# Antibody design against a HigA2-like helix-turn-helix protein

A tryptophan in a helix near the N-terminus is the landmark of this site, which also takes in neighbouring helices and loops. The target is a HigA2-like helix-turn-helix domain-containing protein from a hydrothermal vent metagenome, possibly just one domain of it. All structures and outcomes here are computed, so any statement about binding is a prediction, not a measurement.

Target sequence: MSESYNNVWDALEDDPSKRGNLKIRSELLVSISEEIKNTGETQSHIAEVLGIKQPRVSALVKGKISMFSVDYLLDVAYKLGLHVSMQINDEQAANG

Starting antibody Fv: VH: EVQLQQPGPVLVKPGASVRMSCKASGYDLDFLATNWVKQSHGKSLEWIGIITPYGGLTKYNQKFKGKATLTVDTSSSTAYMELNSLTSEDSAVYYCTRQHPIFSVPFYKNYWGQGTSVTVSS VL: DVVLTQTPLSLPVNIGDQASISCKSTKSLLNSEGNTLLDWYLQKPGQSPQLLIYLVSNRASGVPDRFSGSGSGTDFTLKISRVEAEDLGVYYCFQLAYEFTFGSGTKLEIK

Predicted complex (target, then binder):
């Protein structure tokens, strides 16, 4: 019996560890993009807050997933005042 | 406002191939995957497959493996579908639509192209 | 593969009537994260499909509150509390829990 999809990456990516990483990056990008939109600030101002150039803020908002690591996105999330918590199951960790 | 632009109707001969585009305007859609959907006249919708700009990864409905080939050009925000070895059974309207990778995110589920009508002359 | 069966295939109604459309899946559409991955689309004559309901019961932006979705597991229902002329067309359910598939379609038409 095949398992159901939890996200698009389950359909597209055969490597389980890559699926997990892409899922996490996708979720972080959603939250970061929403937070940036909710501030109502210009991308130039967000760039100052994050200590990066404006084109990288644009890439975050557009969700250019290939440009960002989990480490980078976590740093961005905390600088924006987001709280990130993690749950790791023994079975997910053994499989991941 | 985001719009997906698809070419107008095409008439092709049996045995030929056709390549159709799905170009996004109004937003940069590098993150969103593209679904392709077939609708024969008077019939229901059939999912053909999906492609992501990330690495060009694809997944096909088993029925369309070997028939459809999906590609994407990230620099132009354009997804493409090529149908080969056309027969009269391939005559249909073909839609593209965007798919957010995270299923709980609703706002990109409402972007559909207007469809490309393909007629395979017998 | 998952098959989505819609009933009825054709639903003749009068303006102002309540309408109810069923979608049944051969497999549960509940995923391991607790989401039930079933959407509803409306295709009006001569138009591309448009999203009405996502994840069973959530109305898409701009969709009137006369549309409601319900169900769980394998059995789903779309209801229109008071049909208007602009609601005419073909309704499709769509699942994302497995290889994506559309339901057979239900045509809502005036008696």
């Amino acid at each position: 019996m095949s398992e159901s999809y939890n996200n698009v990456w389950d359909a597209l990516e055969d490597d389980p560890s890559k699926r997990g990483n892409l899922k996490i990056r996708s979720e972080l990008l959603v939250s970061i993009s929403e937070e940036i939109k909710n501030t109502g600030e210009t991308q130039s101002h967000i760039a100052e807050v994050l200590g990066i150039k404006q084109p990288r803020v644009s890439a975050l908002v557009k969700g250019k997933i290939s440009m960002f690591s989990v480490d980078y996105l976590l740093d961005v999330a905390y600088k924006l005042g987001l709280h990130v918590s993690m749950q790791i199951n023994d079975e997910q960790a053994a499989n991941g | 406002e985001v719009q997906l632009q698809q070419p107008g109707p095409v008439l092709v001969k049996p045995g030929a191939s056709v390549r159709m585009s799905c170009k996004a305007s109004g937003y940069d859609l590098d993150f969103l995957a593209t679904n392709w959907v077939k609708q024969s006249h008077g019939k229901s919708l059939e999912w053909i497959g999906i492609i992501t700009p990330y690495g060009g990864l694809t997944k096909y409905n088993q029925k369309f493996k070997g028939k459809a080939t999906l590609t994407v050009d990230t620099s132009s925000s354009t997804a493409y579908m090529e149908l080969n070895s056309l027969t009269s059974e391939d005559s249909a309207v073909y839609y593209c639509t965007r798919q957010h990778p995270i299923f709980s995110v609703p706002f990109y589920k409402n972007y559909w192209g207007q469809g490309t009508s393909v007629t395979v002359s017998s | 593969d998952v098959v989505l069966t819609q009933t009825p295939l054709s639903l003749p109604v009068n303006i102002g009537d309540q309408a109810s459309i069923s979608c049944k899946s051969t497999k549960s559409l509940l995923n391991s994260e607790g989401n039930t991955l079933l959407d509803w689309y409306l295709q009006k004559p001569g138009q591309s499909p448009q999203l009405l309901i996502y994840l069973v019961s959530n109305r898409a932006s701009g969709v009137p509150d006369r549309f409601s979705g319900s169900g769980s597991g394998t059995d789903f229902t779309l209801k229109i509390s008071r049909v208007e002329a602009e609601d005419l067309g073909v309704y499709y359910c769509f699942q994302l829990a497995y290889e994506f598939t559309f339901g057979s379609g239900t045509k809502l038409e005036i008696k």

H: and L: mark the antibody's heavy and light chains, each numbered sequentially, and residues without a prefix belong to the target. Each trial is compared with the parent, the best design so far, and its changes are kept only if it becomes the new parent.

## The N-terminal loop and the Gly63 loop

Trial 1 makes the changes L:L37F/L:L96I, and the modelled interface deteriorates sharply. Both leucines, in CDR-L1 and CDR-L3, only graze Tyr5 in the parent, and the variant has no reliable pose. They may support the antibody's loops in a way that an aromatic ring or a beta-branched side chain disturbs.

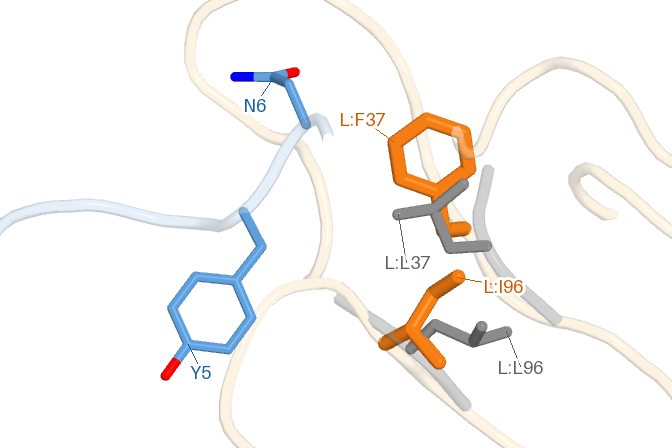
L:L37F/L:L96I beside Tyr5 and Asn6, with old side chains in gray, new ones in orange and target residues in blue. Dashes in these pictures mark polar contacts in a single prediction; some don't hold up in repeat predictions, and the text doesn't count them.

With H:I50P/H:H100F/H:F103H in trial 2, the modelled interface again deteriorates greatly. In the parent, H:Ile50 contacts Leu12, H:His100 brushes Val8 and Val30, and H:Phe103 lies along Tyr5 through Val8. No dependable complex emerges. Proline could distort the strand at CDR-H2, and histidine is a more polar cover for Val8 than phenylalanine.

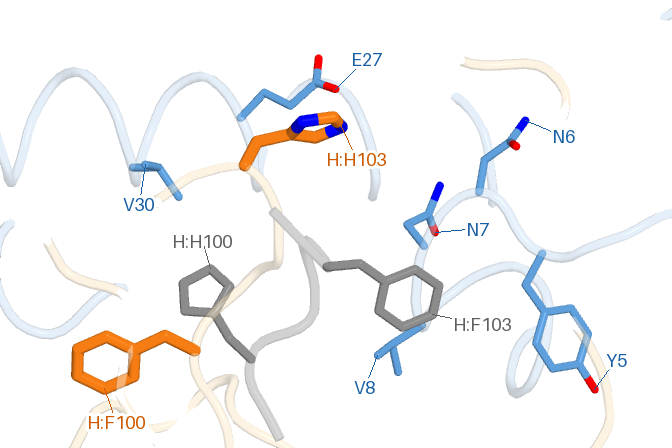
H:F103H/H:H100F laid onto the parent's pose, near Tyr5 through Val8, Glu27 and Val30.

Trial 3 tests H:F31I/L:E99G, and the modelled interface deteriorates. In CDR-H1, isoleucine keeps the phenylalanine's contact with Gly63 and adds Ile65, while L:99 stays marginal to Tyr5. Despite some gains elsewhere, L:Asn31 loses its hydrogen bond to the Tyr5 backbone and L:Ser32 its backbone bond to Asn6. Those losses may outweigh the added packing.

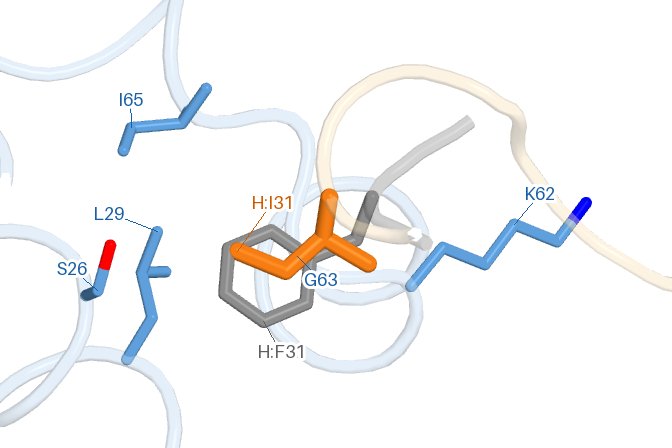
H:F31I among Ser26, Leu29, Lys62, Gly63 and Ile65.

In trial 4, H:P101F/L:A97F, there is a large deterioration of the modelled interface. Both original residues make backbone-to-backbone hydrogen bonds: H:Pro101 with Val8, while also touching Trp9, and L:Ala97 with Tyr5. The variant cannot be placed with confidence. Such bonds need a close approach, which bulky rings may prevent.

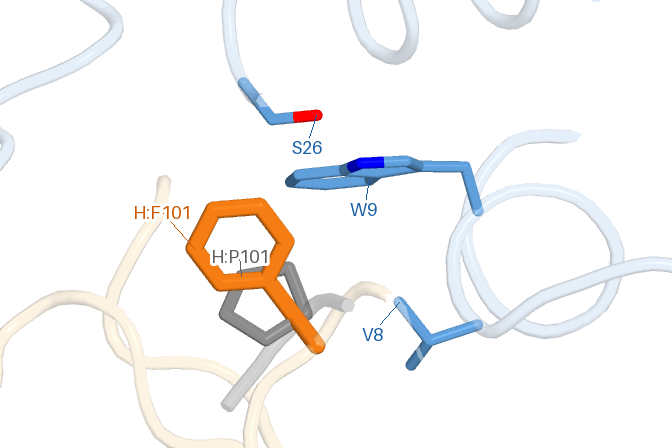
H:P101F next to Val8, Trp9 and Ser26.

Trial 5 introduces H:D30L/H:T58I/H:V105L, and the modelled interface deteriorates severely. The parent's H:Asp30 forms a salt bridge with Lys64, H:Thr58 skims Leu12, and H:Val105 rests on Val30. The variant's pose is uncertain. Leucine cannot pair with lysine's charge, a plausible cost, although the other changes may contribute.

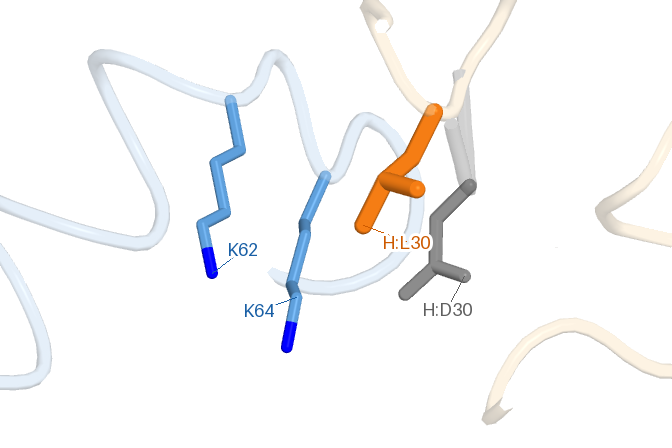
H:D30L near Lys62 and Lys64.

## The helices around Trp9 and Ser26

H:T58A/H:I102L, in trial 6, leaves the modelled interface essentially unchanged, and the parent stays. Leucine in CDR-H3 meets Ser26 and Glu27 as isoleucine does, and H:58 remains peripheral to Leu12. H:Val105 loses its contact with Val30 at little apparent cost.

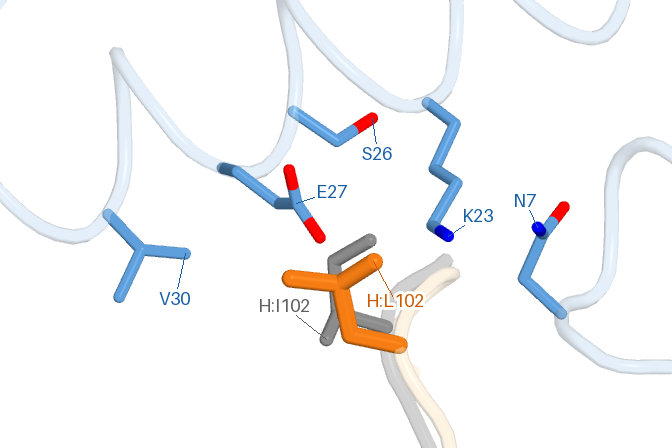
H:I102L beside Asn7, Lys23, Ser26, Glu27 and Val30.

Trial 7 enlarges side chains in CDR-H2 with H:Y54W/H:L57F, and the modelled interface deteriorates markedly. In the parent, H:Tyr54 nestles among Trp9, Leu22, Ile65 and Ser66, and H:Leu57 leans on Leu12. No trustworthy pose remains, perhaps because these surfaces have no room for larger groups.

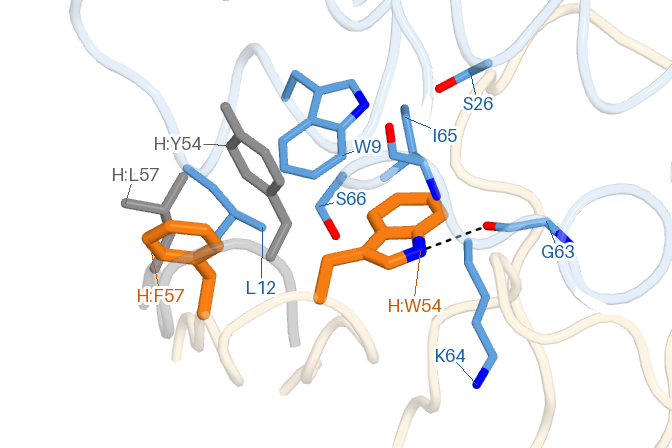
H:Y54W/H:L57F near Trp9, Leu12, Ile65 and Ser66.

Trial 8 combines H:Y54W/H:I102F/H:F103I, and the modelled interface deteriorates heavily. These changes alter the packing at Trp9, at Ser26 and Glu27, and along Tyr5 through Val8, leaving no credible pose. Both variants with H:Trp54 fare badly, which casts suspicion on it, but neither tests it alone.

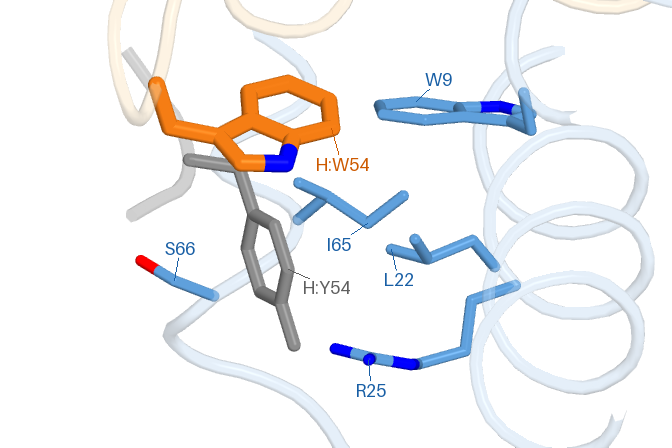
H:Y54W among Trp9, Leu22, Arg25, Ile65 and Ser66.

After H:L57I/H:T58N in trial 9, the modelled interface deteriorates steeply. H:Leu57 sits against Leu12 in the parent, with H:Thr58 at the fringe, and the variant finds no settled pose. These modest contacts do not explain so large an effect; a change in the shape of CDR-H2 is one possibility.

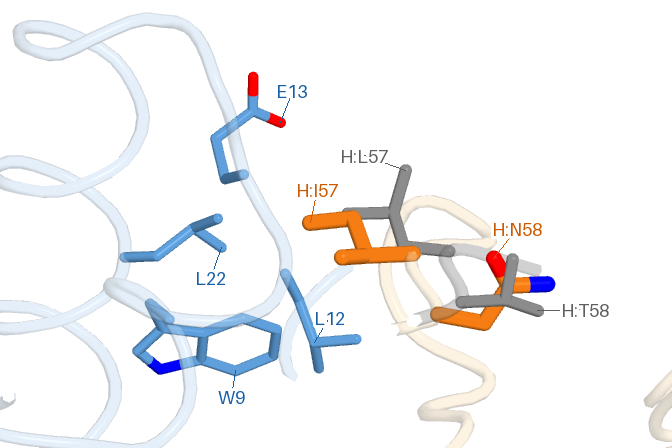
H:L57I/H:T58N laid onto the parent's pose, near Trp9, Leu12, Glu13 and Leu22.

Trial 10 brings H:P101V/H:I102L, and the modelled interface improves, making this the new parent. H:Val101 retains the backbone bond to Val8 and the Trp9 contact, and now packs against Val8 too, while H:Gln99 loses that contact. H:Leu102 stays on Ser26 and Glu27, and H:Phe31 reaches Val30. A compact nonpolar side chain plausibly suits Val8 and Trp9. H:I102L brings no gain in trial 6, which points toward the valine, though the pair may act together.

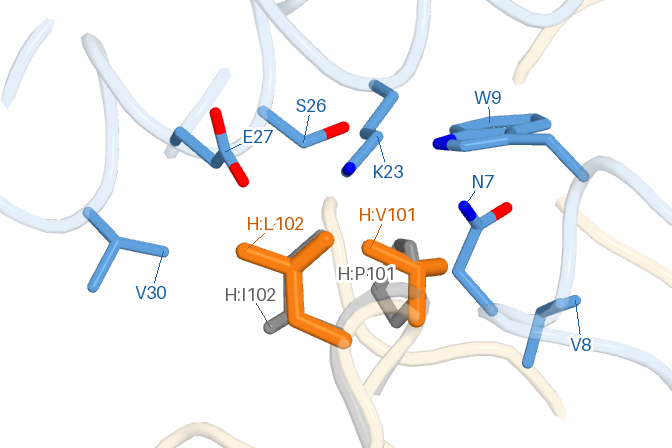
H:I102L/H:P101V against Val8, Trp9, Ser26 and Glu27.

In trial 11, H:F103Y/L:E99S, the modelled interface deteriorates. Tyrosine covers the same Tyr5-to-Val8 stretch without a new hydrogen bond, and L:99 still hardly reaches Tyr5. CDR-H2 gains some packing, but H:Thr52 leaves Leu12 and L:Phe100 leaves Tyr5. The hydroxyl may be unwelcome. Alternatively, L:Glu99 may matter indirectly, since replacing it also accompanies the setback in trial 3.

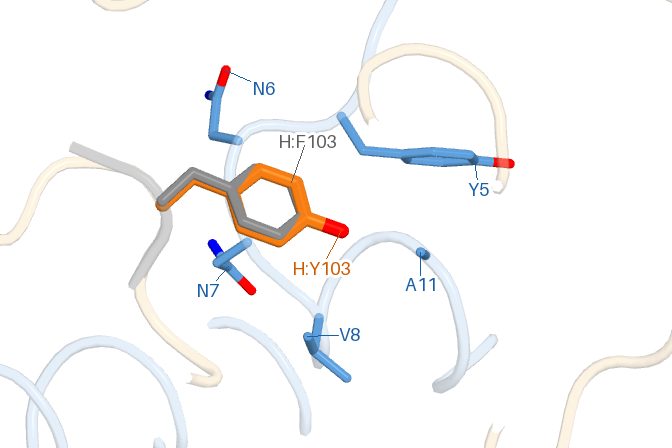
H:F103Y along Tyr5, Asn6, Asn7, Val8 and Ala11.

## CDR-H1 and its neighbours

Trial 12 applies H:F31L/H:A33V. The modelled interface improves, and both changes pass into the parent. Where phenylalanine touches Val30 and Gly63, leucine reaches Ser26, Leu29, Gly63 and Ile65. H:Val33 meets Val8, which alanine does not steadily contact, although H:Ile50 gives up Val8 and H:Thr52 gives up Trp9. Both new side chains may fit these largely nonpolar surfaces better, and their contributions cannot be separated.

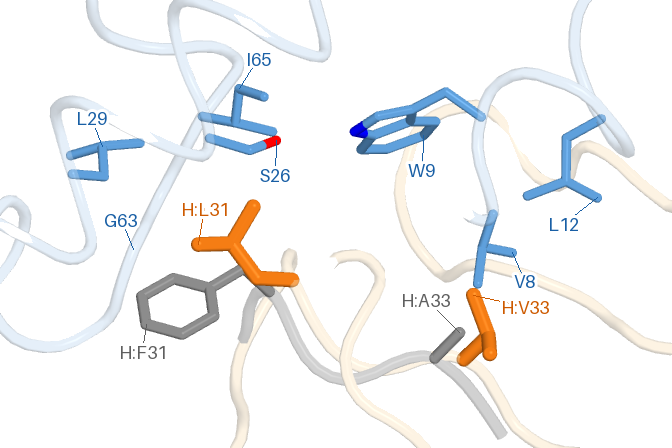
H:F31L/H:A33V near Val8, Trp9, Ser26, Leu29, Gly63 and Ile65.

Trial 13 restores starting residues through H:L31F/H:V101P/H:L102I, and the modelled interface deteriorates sharply. Yet the changed positions keep their contacts, with H:Phe31 adding Val30 and H:Ile102 adding Asn7 and Lys23. The contacts do not account for the result, a reminder that touching more residues need not mean fitting better.

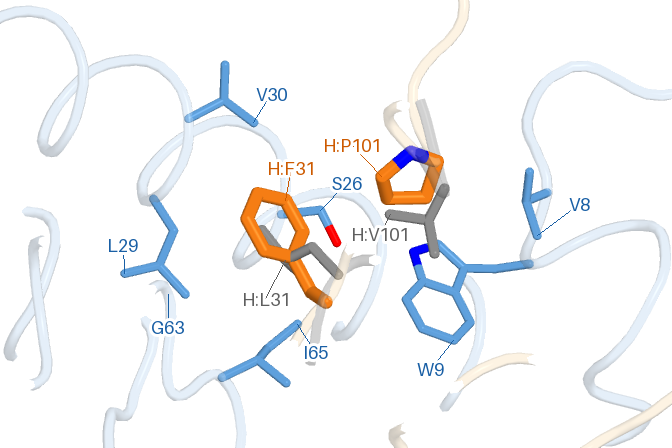
H:L31F/H:V101P near Val8, Trp9, Leu29, Val30, Gly63 and Ile65.

With H:I50N/L:Y98F in trial 14, the modelled interface deteriorates. H:50 only grazes Val8 and Leu12 before and after, L:98 stays against Glu3 and Ser4, and H:Thr52 regains Trp9. The contacts reveal no clear cause. Asparagine may suit its nonpolar surroundings poorly, or the tyrosine hydroxyl may be useful beside the polar N-terminal loop.

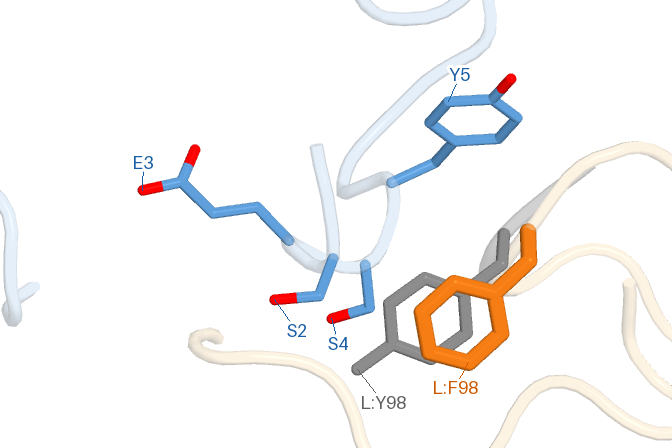
L:Y98F beside Ser2, Glu3, Ser4 and Tyr5.

Trial 15 makes the changes H:D28T/H:L29S/H:T52S, and the modelled interface improves, so all are carried forward. H:Ser29 replaces leucine's packing against Lys62 with a hydrogen bond to that residue's backbone. H:28 remains at the edge of Lys62, H:Ser52 eases away from Leu12, and H:Val105 regains Val30. The new bond is an attractive explanation, since a small hydroxyl-bearing side chain suits accessible backbone, but it is not tested alone.

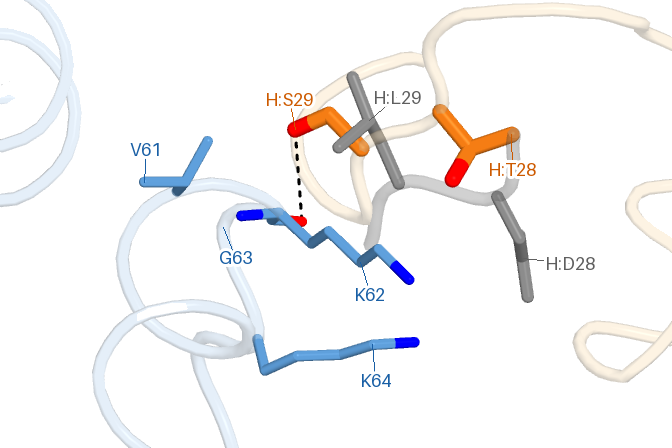
H:L29S/H:D28T next to Val61, Lys62, Gly63 and Lys64.

For trial 16 the changes are H:L31F/H:I50V, and the modelled interface deteriorates. Phenylalanine keeps Gly63 but trades Ser26 and Ile65 for Leu29 and Val30, while the shorter H:Val50 scarcely reaches Leu12. H:Val105 also loses Val30, and L:Asn31 no longer packs against Asn6. Either change could be loosening the fit.

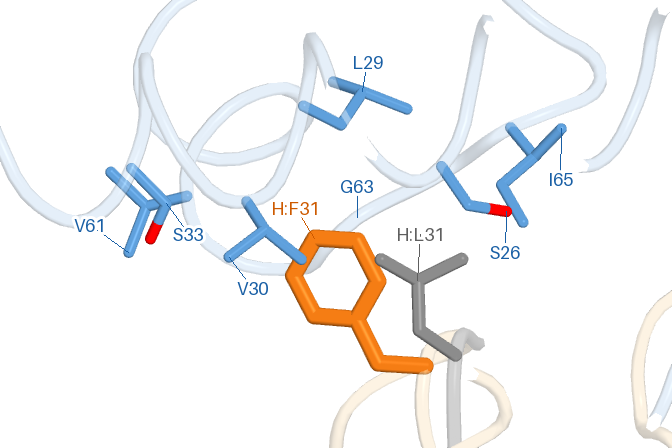
H:L31F among Ser26, Leu29, Val30, Gly63 and Ile65.

## The resulting complex

The best design comes from trial 15 and carries H:D28T/H:L29S/H:F31L/H:A33V/H:T52S/H:P101V/H:I102L, with the light chain unaltered. Its modelled interface is confidently predicted and greatly improved over the start.

Final sequence: VH: EVQLQQPGPVLVKPGASVRMSCKASGYTSDLLVTNWVKQSHGKSLEWIGIISPYGGLTKYNQKFKGKATLTVDTSSSTAYMELNSLTSEDSAVYYCTRQHVLFSVPFYKNYWGQGTSVTVSS VL: DVVLTQTPLSLPVNIGDQASISCKSTKSLLNSEGNTLLDWYLQKPGQSPQLLIYLVSNRASGVPDRFSGSGSGTDFTLKISRVEAEDLGVYYCFQLAYEFTFGSGTKLEIK

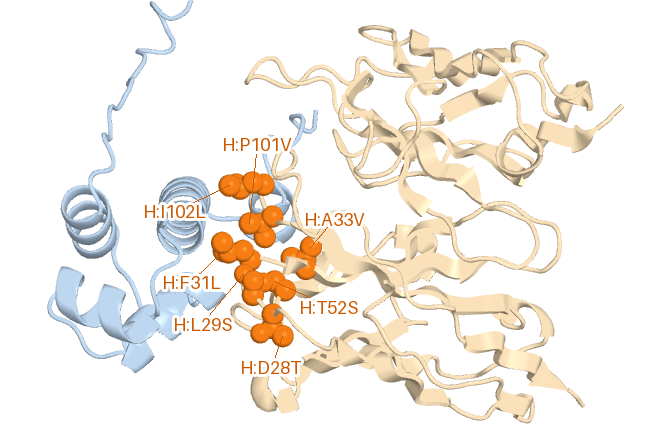
The whole final complex, with the target in pale blue, the binder in pale orange and side chains that differ from the start as orange spheres.

## What the target wants

The predictions favor moderately sized aliphatic side chains against the helices: H:Val33 and H:Val101 at Val8, H:Leu31 between Ser26 and Ile65, H:Leu102 at Ser26 and Glu27, and H:Ile50 and H:Leu57 at Leu12. They also favor keeping the existing aromatics, notably H:Tyr54 beside Trp9 and H:Phe103 along Tyr5 through Val8.

Polar groups anchor the edges. H:Ser29 bonds to the Lys62 backbone, H:Asp30 pairs with Lys64, and L:Glu33 pairs with Lys23. L:Asn31 and L:Ser32 hydrogen-bond to the N-terminal loop, while the small L:Ala97 and H:Val101 leave room for backbone bonds to Tyr5 and Val8.

The predictions argue against bulkier rings at H:54, H:101 or L:97, a return to phenylalanine at H:31, and replacing H:Asp30, H:Ile50, H:Leu57, H:Phe103 or L:Glu99. Because every trial combines changes, these preferences are firmer for the combinations than for any single position.